# Editing an antibody Fv against arsenate reductase

## The starting design

The starting design was an antibody Fv modelled against arsenate reductase (thioredoxin) from an unclassified Flavobacteriales organism. All structures and binding effects described here were computed, and none was measured.

Target sequence: MKKIIFLCTGNSCRSQMAEGFARSILSNEISIIDSAGVKAEGVNPIAVKVMSEIGIDISRQESTEISSVDFNQFDLVVTVCDNAQRTCPIILNKKIIHKNIYDPALAKGNINNQLEIYRSVRNQIECFVKEILKNYLSLCQEIN

Starting Fv: VH: EVQLVESGGGLIQPGGSLRLSCAASGLTFSDNTISWVRQAPGKGLEWVSVIFYRGIIRYADSVKGRFTISRDNSKNTLYLQMNSLRAEDTAVYYCARGGGTPQSWGQGTLVTVSS VL: DIQMTQSPSSLSASVGDRVTITCQASQDILNSVNWYQQKPGKAPKLLIYDADSLDTGVPSRFSGSGSGTDFTFTISSLQPEDIATYYCQQTFTPEFTFGQGTRLEIK

Backbone model:
């Protein structure tokens, strides 16, 4: 059972997309995938839209504060913004992976401009999540 | 330039099975999101299923568990396997390129489910 | 599932009239609406995508507007060849549901 959690500031965009990609790649039988934020700001509808464009439904994912998370139950903690990295409790014997990814909620302009930025962030998160899962699964399979 | 041609429609009894095909020219299915949409006689359009270009599949609740969408990229052909057919499945079935880009539609193929 | 409530269900107007058709989504769908024209015996044809963008080759008398939950499709000056049934579709998330349709006739 692989237990992975993705963290960002609001748990509205980046960590929600990361959870979506990981759930799409891994089965519930071999994994527990979750996400949380420094604040729980609800799932952003533009993030929902750009994920649905590739067939991943994140509209029913929950937005959760990191203060409510028992990190001891997770094998892997992934932070996708610098604020989450700084705020995340020190976990001495847990693997922590970090990559700061642009906050798409900072995007300006009309909806089409915002969608373009969200699509770019979505694609970066997809590549990052796939790389993490490939490396993480490969290490576990090698031990077996 | 894009052409979609549906086939495989016909008359079938309730509980029966039928497989529809959609052949494409002017597009590559592996690069496109493709849907099945149906229209009962005298009724409106109803979305049935989609296969996204990355291979993720979604179904309408009314057909989930009975219909299976698939594609053969080497033949540039989309399929809809329809099992446990009901009278309510009677419709013209269209395949359509979808997913936020301008859509191209086939001419449709009629499926009639009647005893 | 997202419901698309389209009105009116039927409409009769004269050549040259301004025609307006509306769709209301059951939740915020941003600008994720397409509009289709279907003539008798034919497959649907896309006219408007992303609420207000005209598809290539579609006459400029067709337009769309709206965002969030309320969307409007307009024919600025009705022509005889515009006799058809018109549908909205939400493209926000699956299921990609259609409105019930509006049958448009010329007086």
């Amino acid at each position: 059972m692989k237990k992975i959690i993705f963290l960002c500031t609001g748990n509205s965009c980046r960590s929600q997309m990361a959870e979506g990609f990981a759930r799409s790649i891994l089965s519930n039988e071999i994994s527990i995938i979750d996400s949380a934020g420094v604040k729980a700001e609800g799932v952003n509808p533009i993030a929902v839209k750009v994920m649905s464009e590739i067939g991943i439904d994140i509209s029913r994912q929950e937005s959760t504060e990191i203060s409510s998370v028992d990190f001891n139950q997770f094998d892997l903690v992934v932070t996708v913004c610098d604020n989450a990295q700084r705020t995340c409790p020190i976990i001495l014997n847990k693997k922590i992976i970090h990559k700061n990814i642009y906050d798409p909620a900072l995007a300006k302009g009309n909806i089409n401009n915002q969608l373009e930025i969200y699509r770019s962030v979505r694609n970066q998160i997809e590549c990052f999540v796939k790389e993490i899962l490939k490396n993480y699964l490969s290490l576990c399979q090698e031990i077996n | 330039e894009v052409q979609l041609v549906e086939s495989g429609g016909g008359l079938i009894q309730p509980g029966g099975s039928l497989r529809l095909s959609c052949a494409a020219s002017g597009l590559t299915f592996s690069d496109n999101t493709i849907s099945w949409v149906r229209q009962a006689p005298g009724k409106g359009l109803e979305w049935v299923s989609v296969i996204f270009y990355r291979g993720i599949i979604r179904y309408a609740d009314s057909v989930k568990g009975r219909f299976t969408i698939s594609r053969d990229n080497s033949k540039n052909t989309l399929y809809l396997q329809m099992n446990s057919l009901r009278a309510e499945d009677t419709a013209v079935y269209y395949c359509a390129r979808g997913g936020g880009t301008p859509q191209s539609w086939g001419q449709g193929t009629l499926v009639t489910v009647s005893s | 599932d997202i419901q698309m409530t389209q009105s009116p269900s039927s409409l009769s107007a004269s050549v040259g009239d301004r025609v307006t058709i509306t769709c209301q989504a059951s939740q915020d769908i941003l600008n994720s609406v397409n509009w289709y024209q279907q003539k008798p015996g034919k497959a649907p044809k896309l006219l408007i995508y992303d609420a207000d963008s005209l598809d290539t080759g579609v006459p400029s008398r067709f337009s769309g507007s709206g965002s969030g939950t309320d969307f409007t499709f307009t024919i600025s000056s009705l022509q005889p060849e515009d006799i058809a049934t018109y549908y909205c579709q939400q493209t926000f998330t699956p299921e990609f549901t259609f409105g019930q349709g509006t049958r448009l006739e010329i007086k």

Numbering runs sequentially along each chain and follows no antibody scheme. Binder residues are labelled VH or VL.

In CDR-H2, VH Phe52 lay against target Glu53, Ile54 and Gly55. VH Tyr53 and Arg54 also touched target Ile54, and the arginine formed a salt bridge with target Glu126. VH Ile56 covered target Gly55 and Ile56, while VH Arg58 hydrogen-bonded to the backbone of that glycine.

VL mainly faced the helix bearing target Lys49. VL Leu30 and Phe92 rested against this lysine, and VL Ser32 and the backbone of VL Thr91 hydrogen-bonded to it. Nearby, VL Asn31 met target Ile111, and VL Thr93 met target Ser52.

Each design was made from, and compared with, the best sequence so far, called the parent sequence.

## VH p.Arg54Glu

With VH p.Arg54Glu introduced, predicted affinity fell sharply. The arginine had touched target Ile54 and paired with target Glu126, despite lying near target Arg122. No reliable pose emerged for the variant, but glutamate probably turned the attraction to target Glu126 into repulsion.

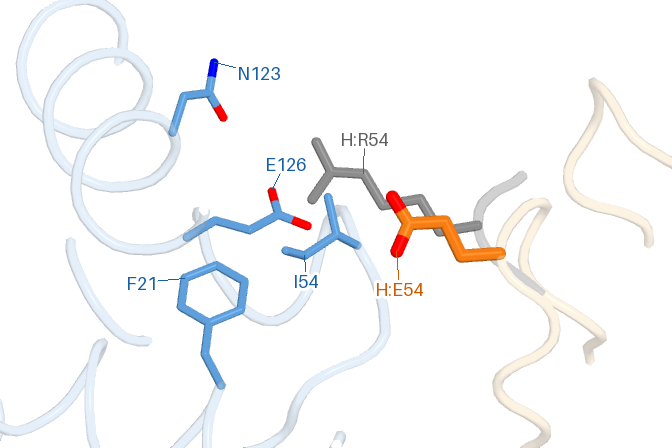
VH p.Arg54Glu is shown with the old side chain in gray, the new one in orange, and target Phe21, Ile54, Asn123 and Glu126 in blue. Here and below, any dashes link polar atoms that lie close in one sampled model; a bond that most other predictions lack is treated as absent in the text.

## VH p.Arg54Tyr

The model indicated that VH p.Arg54Tyr greatly weakened the interface. It could not place this Fv with confidence. Tyrosine could in principle cover target Ile54 but cannot form a salt bridge with target Glu126, which suggested that bulk was no substitute for positive charge.

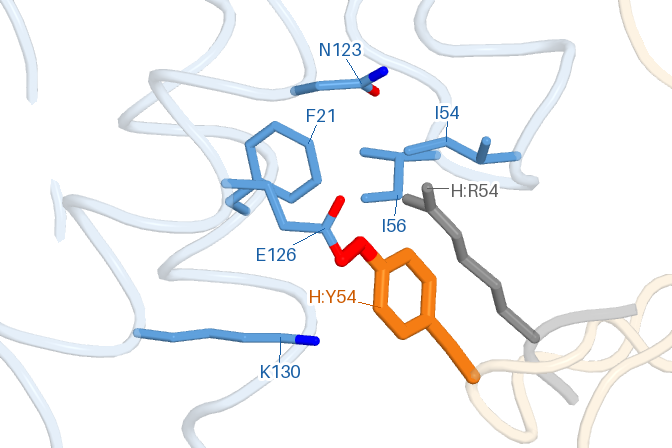
VH p.Arg54Tyr is shown among target Phe21, Ile54, Ile56, Asn123, Glu126 and Lys130.

## VH p.Phe52Leu

Compared with the parent sequence, VH p.Phe52Leu produced much looser predicted binding. The ring had lain across target Glu53, Ile54 and Gly55, whereas leucine's placement was uncertain. Glycine leaves the backbone exposed, and a flat ring may have covered that surface better than a branched side chain could.

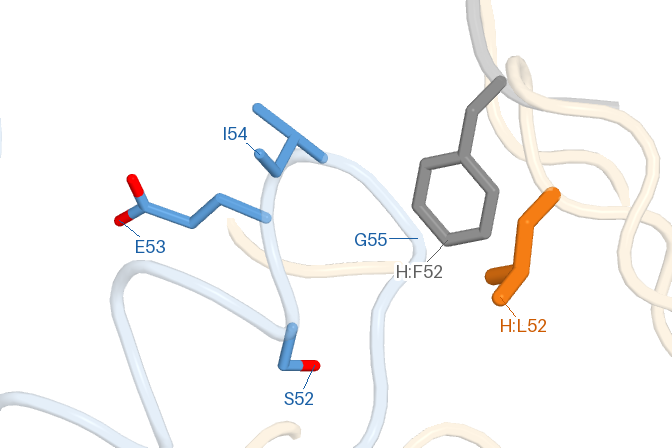
VH p.Phe52Leu is shown beside target Ser52, Glu53, Ile54 and Gly55.

## VL p.Phe92Asp

With VL p.Phe92Asp, computed affinity dropped steeply. This CDR-L3 phenylalanine had rested on target Pro45, Val48 and Lys49, with its backbone hydrogen-bonded to target Ser52. The variant had no dependable pose. Aspartate presumably gave up nonpolar contact and was costly to strip of water, even with a lysine nearby.

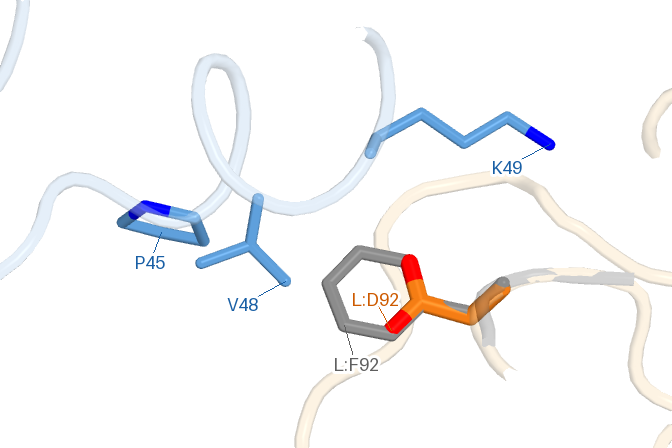
VL p.Phe92Asp is overlaid on the parent sequence's pose, with target Pro45, Val48 and Lys49.

## VH p.Arg54Val + VL p.Phe92Leu

Once VH p.Arg54Val + VL p.Phe92Leu was introduced, predicted affinity fell a long way. The pair removed both the charge facing target Glu126 and the ring lying on the target helix, and the new contacts could not be established. Either loss may have been enough, but their effects were not separated.

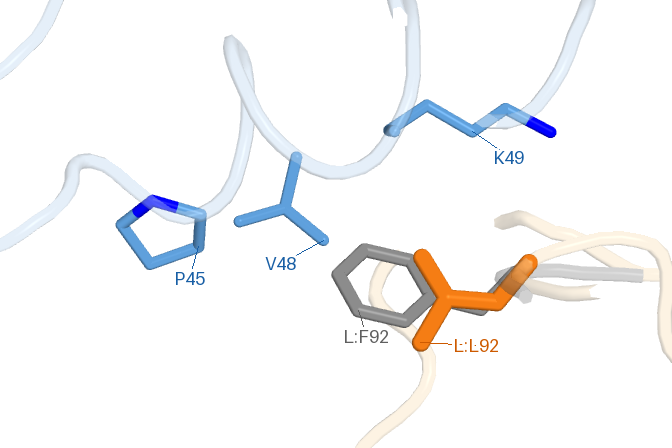
VL p.Phe92Leu, one of the paired edits, is shown with target Pro45, Val48 and Lys49.

## VH p.Arg58Trp + VL p.Ser32Asp

According to the model, VH p.Arg58Trp + VL p.Ser32Asp severely weakened the interface. The original residues had hydrogen-bonded to the target Gly55 backbone and to target Lys49, respectively. Tryptophan may have been too bulky, or aspartate poorly placed to pair with the lysine. With two edits and no trustworthy pose, the cause remained open.

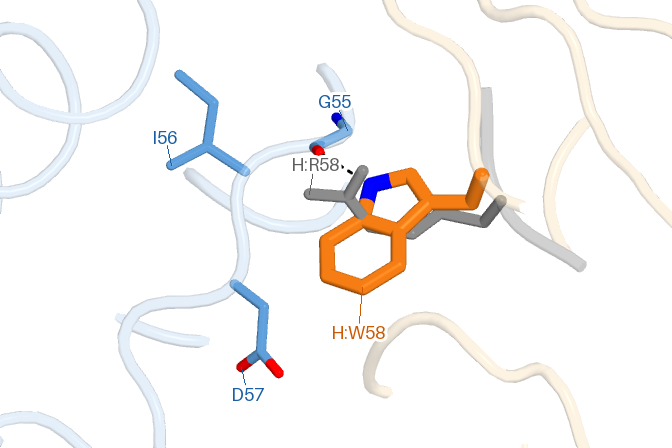
VH p.Arg58Trp, one of the paired edits, is shown with target Gly55, Ile56 and Asp57.

## VL p.Leu30Arg

Relative to the parent sequence, VL p.Leu30Arg gave far looser modelled binding. This CDR-L1 leucine had spanned target Pro45, Ile46, Lys49 and Ile111. Although the variant's pose was unresolved, arginine was probably a poor match for a largely nonpolar patch that already held a positive charge.

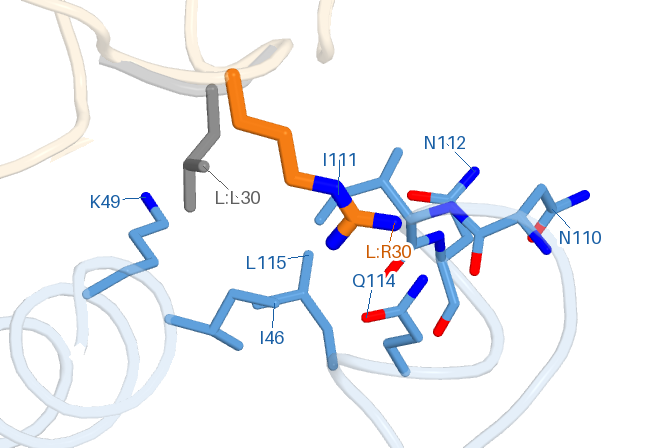
VL p.Leu30Arg is overlaid on the parent sequence's pose, among target residues including Ile46, Lys49 and Ile111.

## VH p.Arg54Lys + VH p.Arg58Lys

With VH p.Arg54Lys + VH p.Arg58Lys, predicted affinity stayed about where it was. VH Lys54 kept both the contact with target Ile54 and the salt bridge to target Glu126, supporting the idea that positive charge mattered here. VH Lys58 only grazed target Gly55, without arginine's hydrogen bond. Either that bond was dispensable or the two edits offset each other. The starting design remained the parent sequence.

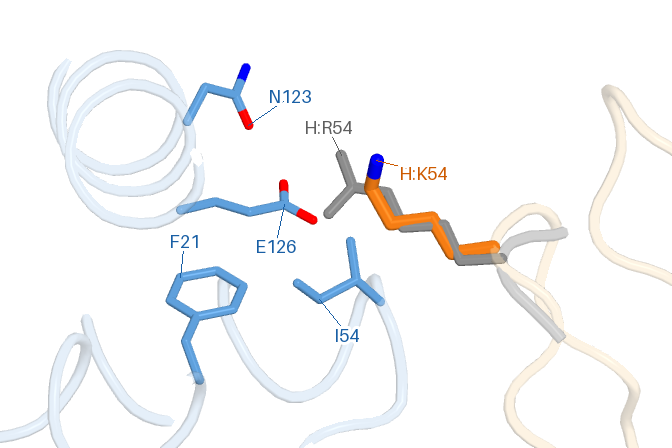
VH p.Arg54Lys, one of the paired edits, is shown with target Phe21, Ile54, Asn123 and Glu126.

## VL p.Thr91His

With VL p.Thr91His in place, predicted affinity rose, and the edit was carried forward. Threonine had engaged target Lys49 through its backbone alone. Histidine kept that hydrogen bond and added one from its side chain, while VL Ser32 lost its own bond to the lysine. The lysine had thus exchanged partners, and a neutral imidazole may have been the better-placed acceptor.

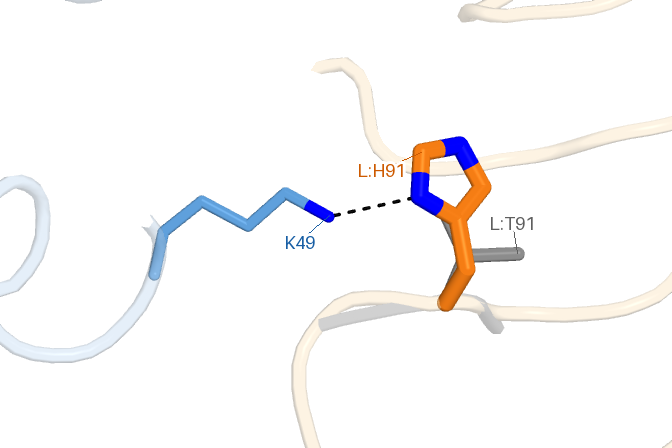
VL p.Thr91His is shown next to target Lys49.

## VH p.Arg58His

The model indicated that VH p.Arg58His strengthened the interface, so this edit also joined the parent sequence. Histidine hydrogen-bonded to the target Gly55 backbone as arginine had, and VH Phe52 lost contact with target Glu53. These contacts did not explain the gain, though a shorter side chain may have given up less freedom in forming the bond.

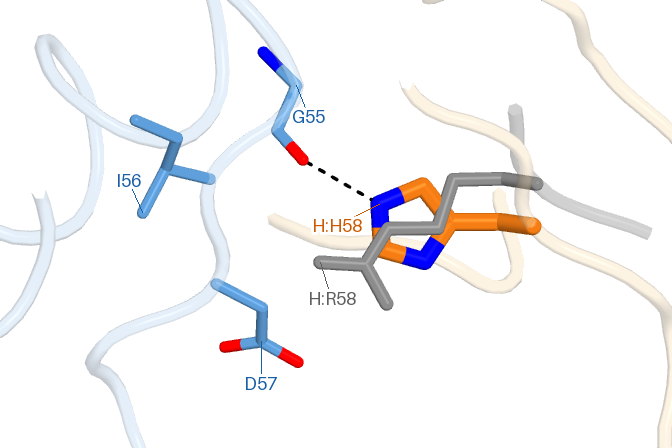
VH p.Arg58His is shown beside target Gly55, Ile56 and Asp57.

## VH p.Phe52Trp

Against the parent sequence, VH p.Phe52Trp produced roughly equivalent predicted binding and was not kept. Tryptophan covered target Ile54 and Gly55 and regained target Glu53. Elsewhere, VL Ser32 now touched target Lys49, and VL Pro94 met target Ser52 and Gly55. Taken with the leucine result, this suggested that an aromatic face mattered here but enlarging it added little.

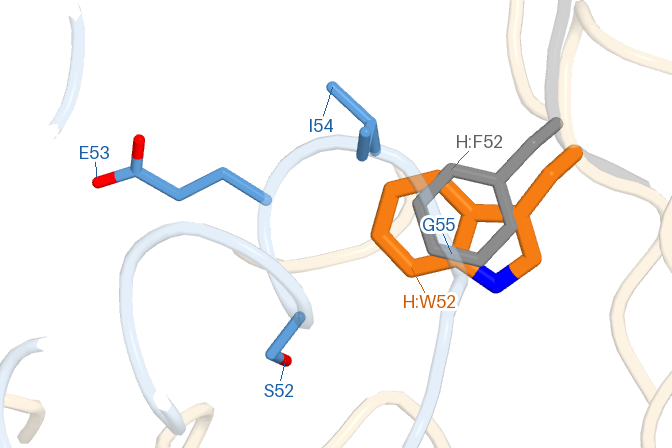
VH p.Phe52Trp is shown alongside target Ser52, Glu53, Ile54 and Gly55.

## VL p.Phe92Tyr

With VL p.Phe92Tyr, computed affinity stayed much the same, and the parent sequence was retained. Tyrosine preserved phenylalanine's contacts and added a hydrogen bond to the backbone of target Pro45. That bond may only have repaid the cost of taking the hydroxyl out of water.

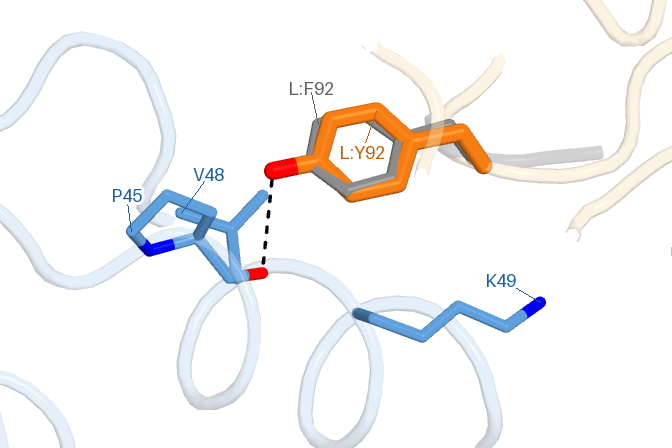
VL p.Phe92Tyr is shown with target Pro45, Val48 and Lys49.

## VL p.Phe92Thr

When VL p.Phe92Thr was introduced, predicted affinity fell, and the edit was dropped. The backbone hydrogen bond to target Ser52 survived, but the contacts with target Pro45, Val48 and Lys49 disappeared. Threonine was apparently too small to cover the surface that either aromatic ring had reached.

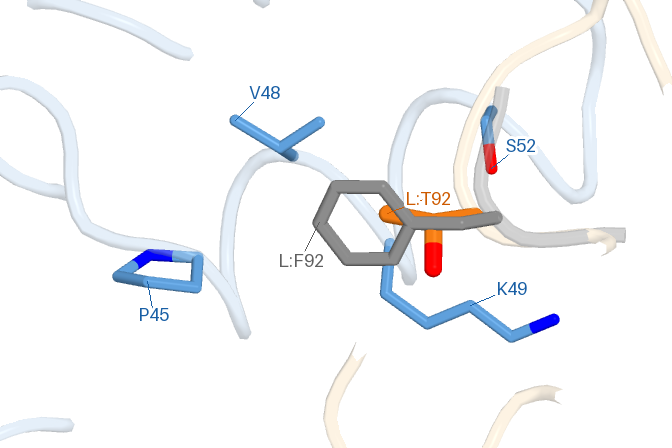
VL p.Phe92Thr is shown with target Pro45, Val48, Lys49 and Ser52.

## VH p.Gly98Leu + VL p.Thr93Leu

In the model, VH p.Gly98Leu + VL p.Thr93Leu strengthened the interface, and both edits were kept. VH position 98, in CDR-H3, had no consistent target contact before or after. VL Leu93 only brushed target Val48, Ser52, Asp57 and Ser59, as threonine had in the parent sequence. The neighbouring VL Pro94, however, settled against target Ser52, Gly55 and Asp57. The benefit may therefore have come indirectly, through loop shape, and neither edit could be credited alone.

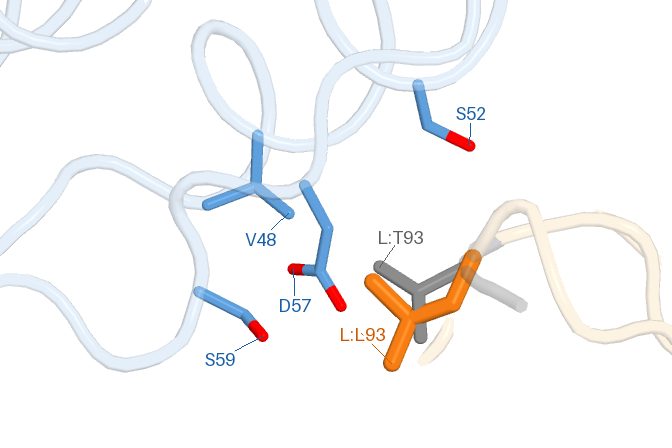
VL p.Thr93Leu, one of the paired edits, is shown with target Val48, Ser52, Asp57 and Ser59.

## The final design

The best design overall carried VH p.Arg58His + VH p.Gly98Leu + VL p.Thr91His + VL p.Thr93Leu. Its predicted binding was far better than that of the starting design, and its interface was modelled with confidence.

Final Fv: VH: EVQLVESGGGLIQPGGSLRLSCAASGLTFSDNTISWVRQAPGKGLEWVSVIFYRGIIHYADSVKGRFTISRDNSKNTLYLQMNSLRAEDTAVYYCARLGGTPQSWGQGTLVTVSS VL: DIQMTQSPSSLSASVGDRVTITCQASQDILNSVNWYQQKPGKAPKLLIYDADSLDTGVPSRFSGSGSGTDFTFTISSLQPEDIATYYCQQHFLPEFTFGQGTRLEIK

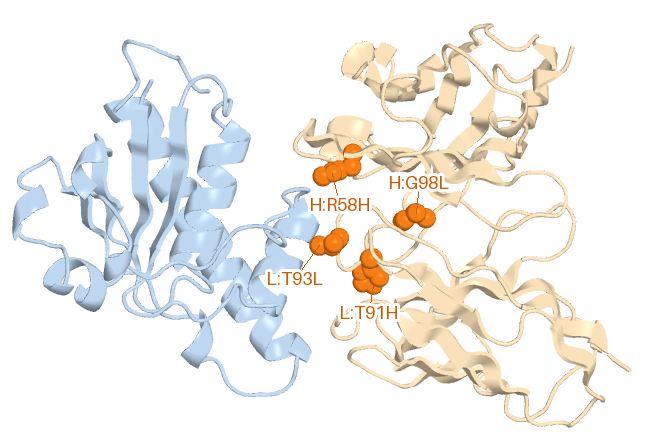
The whole final complex is shown with the target in pale blue, the binder in pale orange, and side chains that differ from the start as orange spheres.

## What this target wants from a binder

In VH, the predictions favored an aromatic ring at position 52, over target Ile54 and Gly55, and a positive side chain at position 54, facing target Glu126. Arginine supplied that charge, as did lysine within a paired edit. At VH position 58, histidine was preferred to arginine as a partner for the target Gly55 backbone.

In VL, they favored surrounding target Lys49 with a nonpolar leucine at position 30, a hydrogen-bonding histidine at position 91, and phenylalanine or tyrosine at position 92. Leucines at VH position 98 and VL position 93 were favored as a pair, possibly because they helped seat CDR-L3.

The predictions argued against removing the positive charge at VH position 54, giving up the ring at VH position 52 or VL position 92, and placing charges on the nonpolar patches under VL positions 30 and 92. Extra contacts alone did not guarantee tighter predicted binding.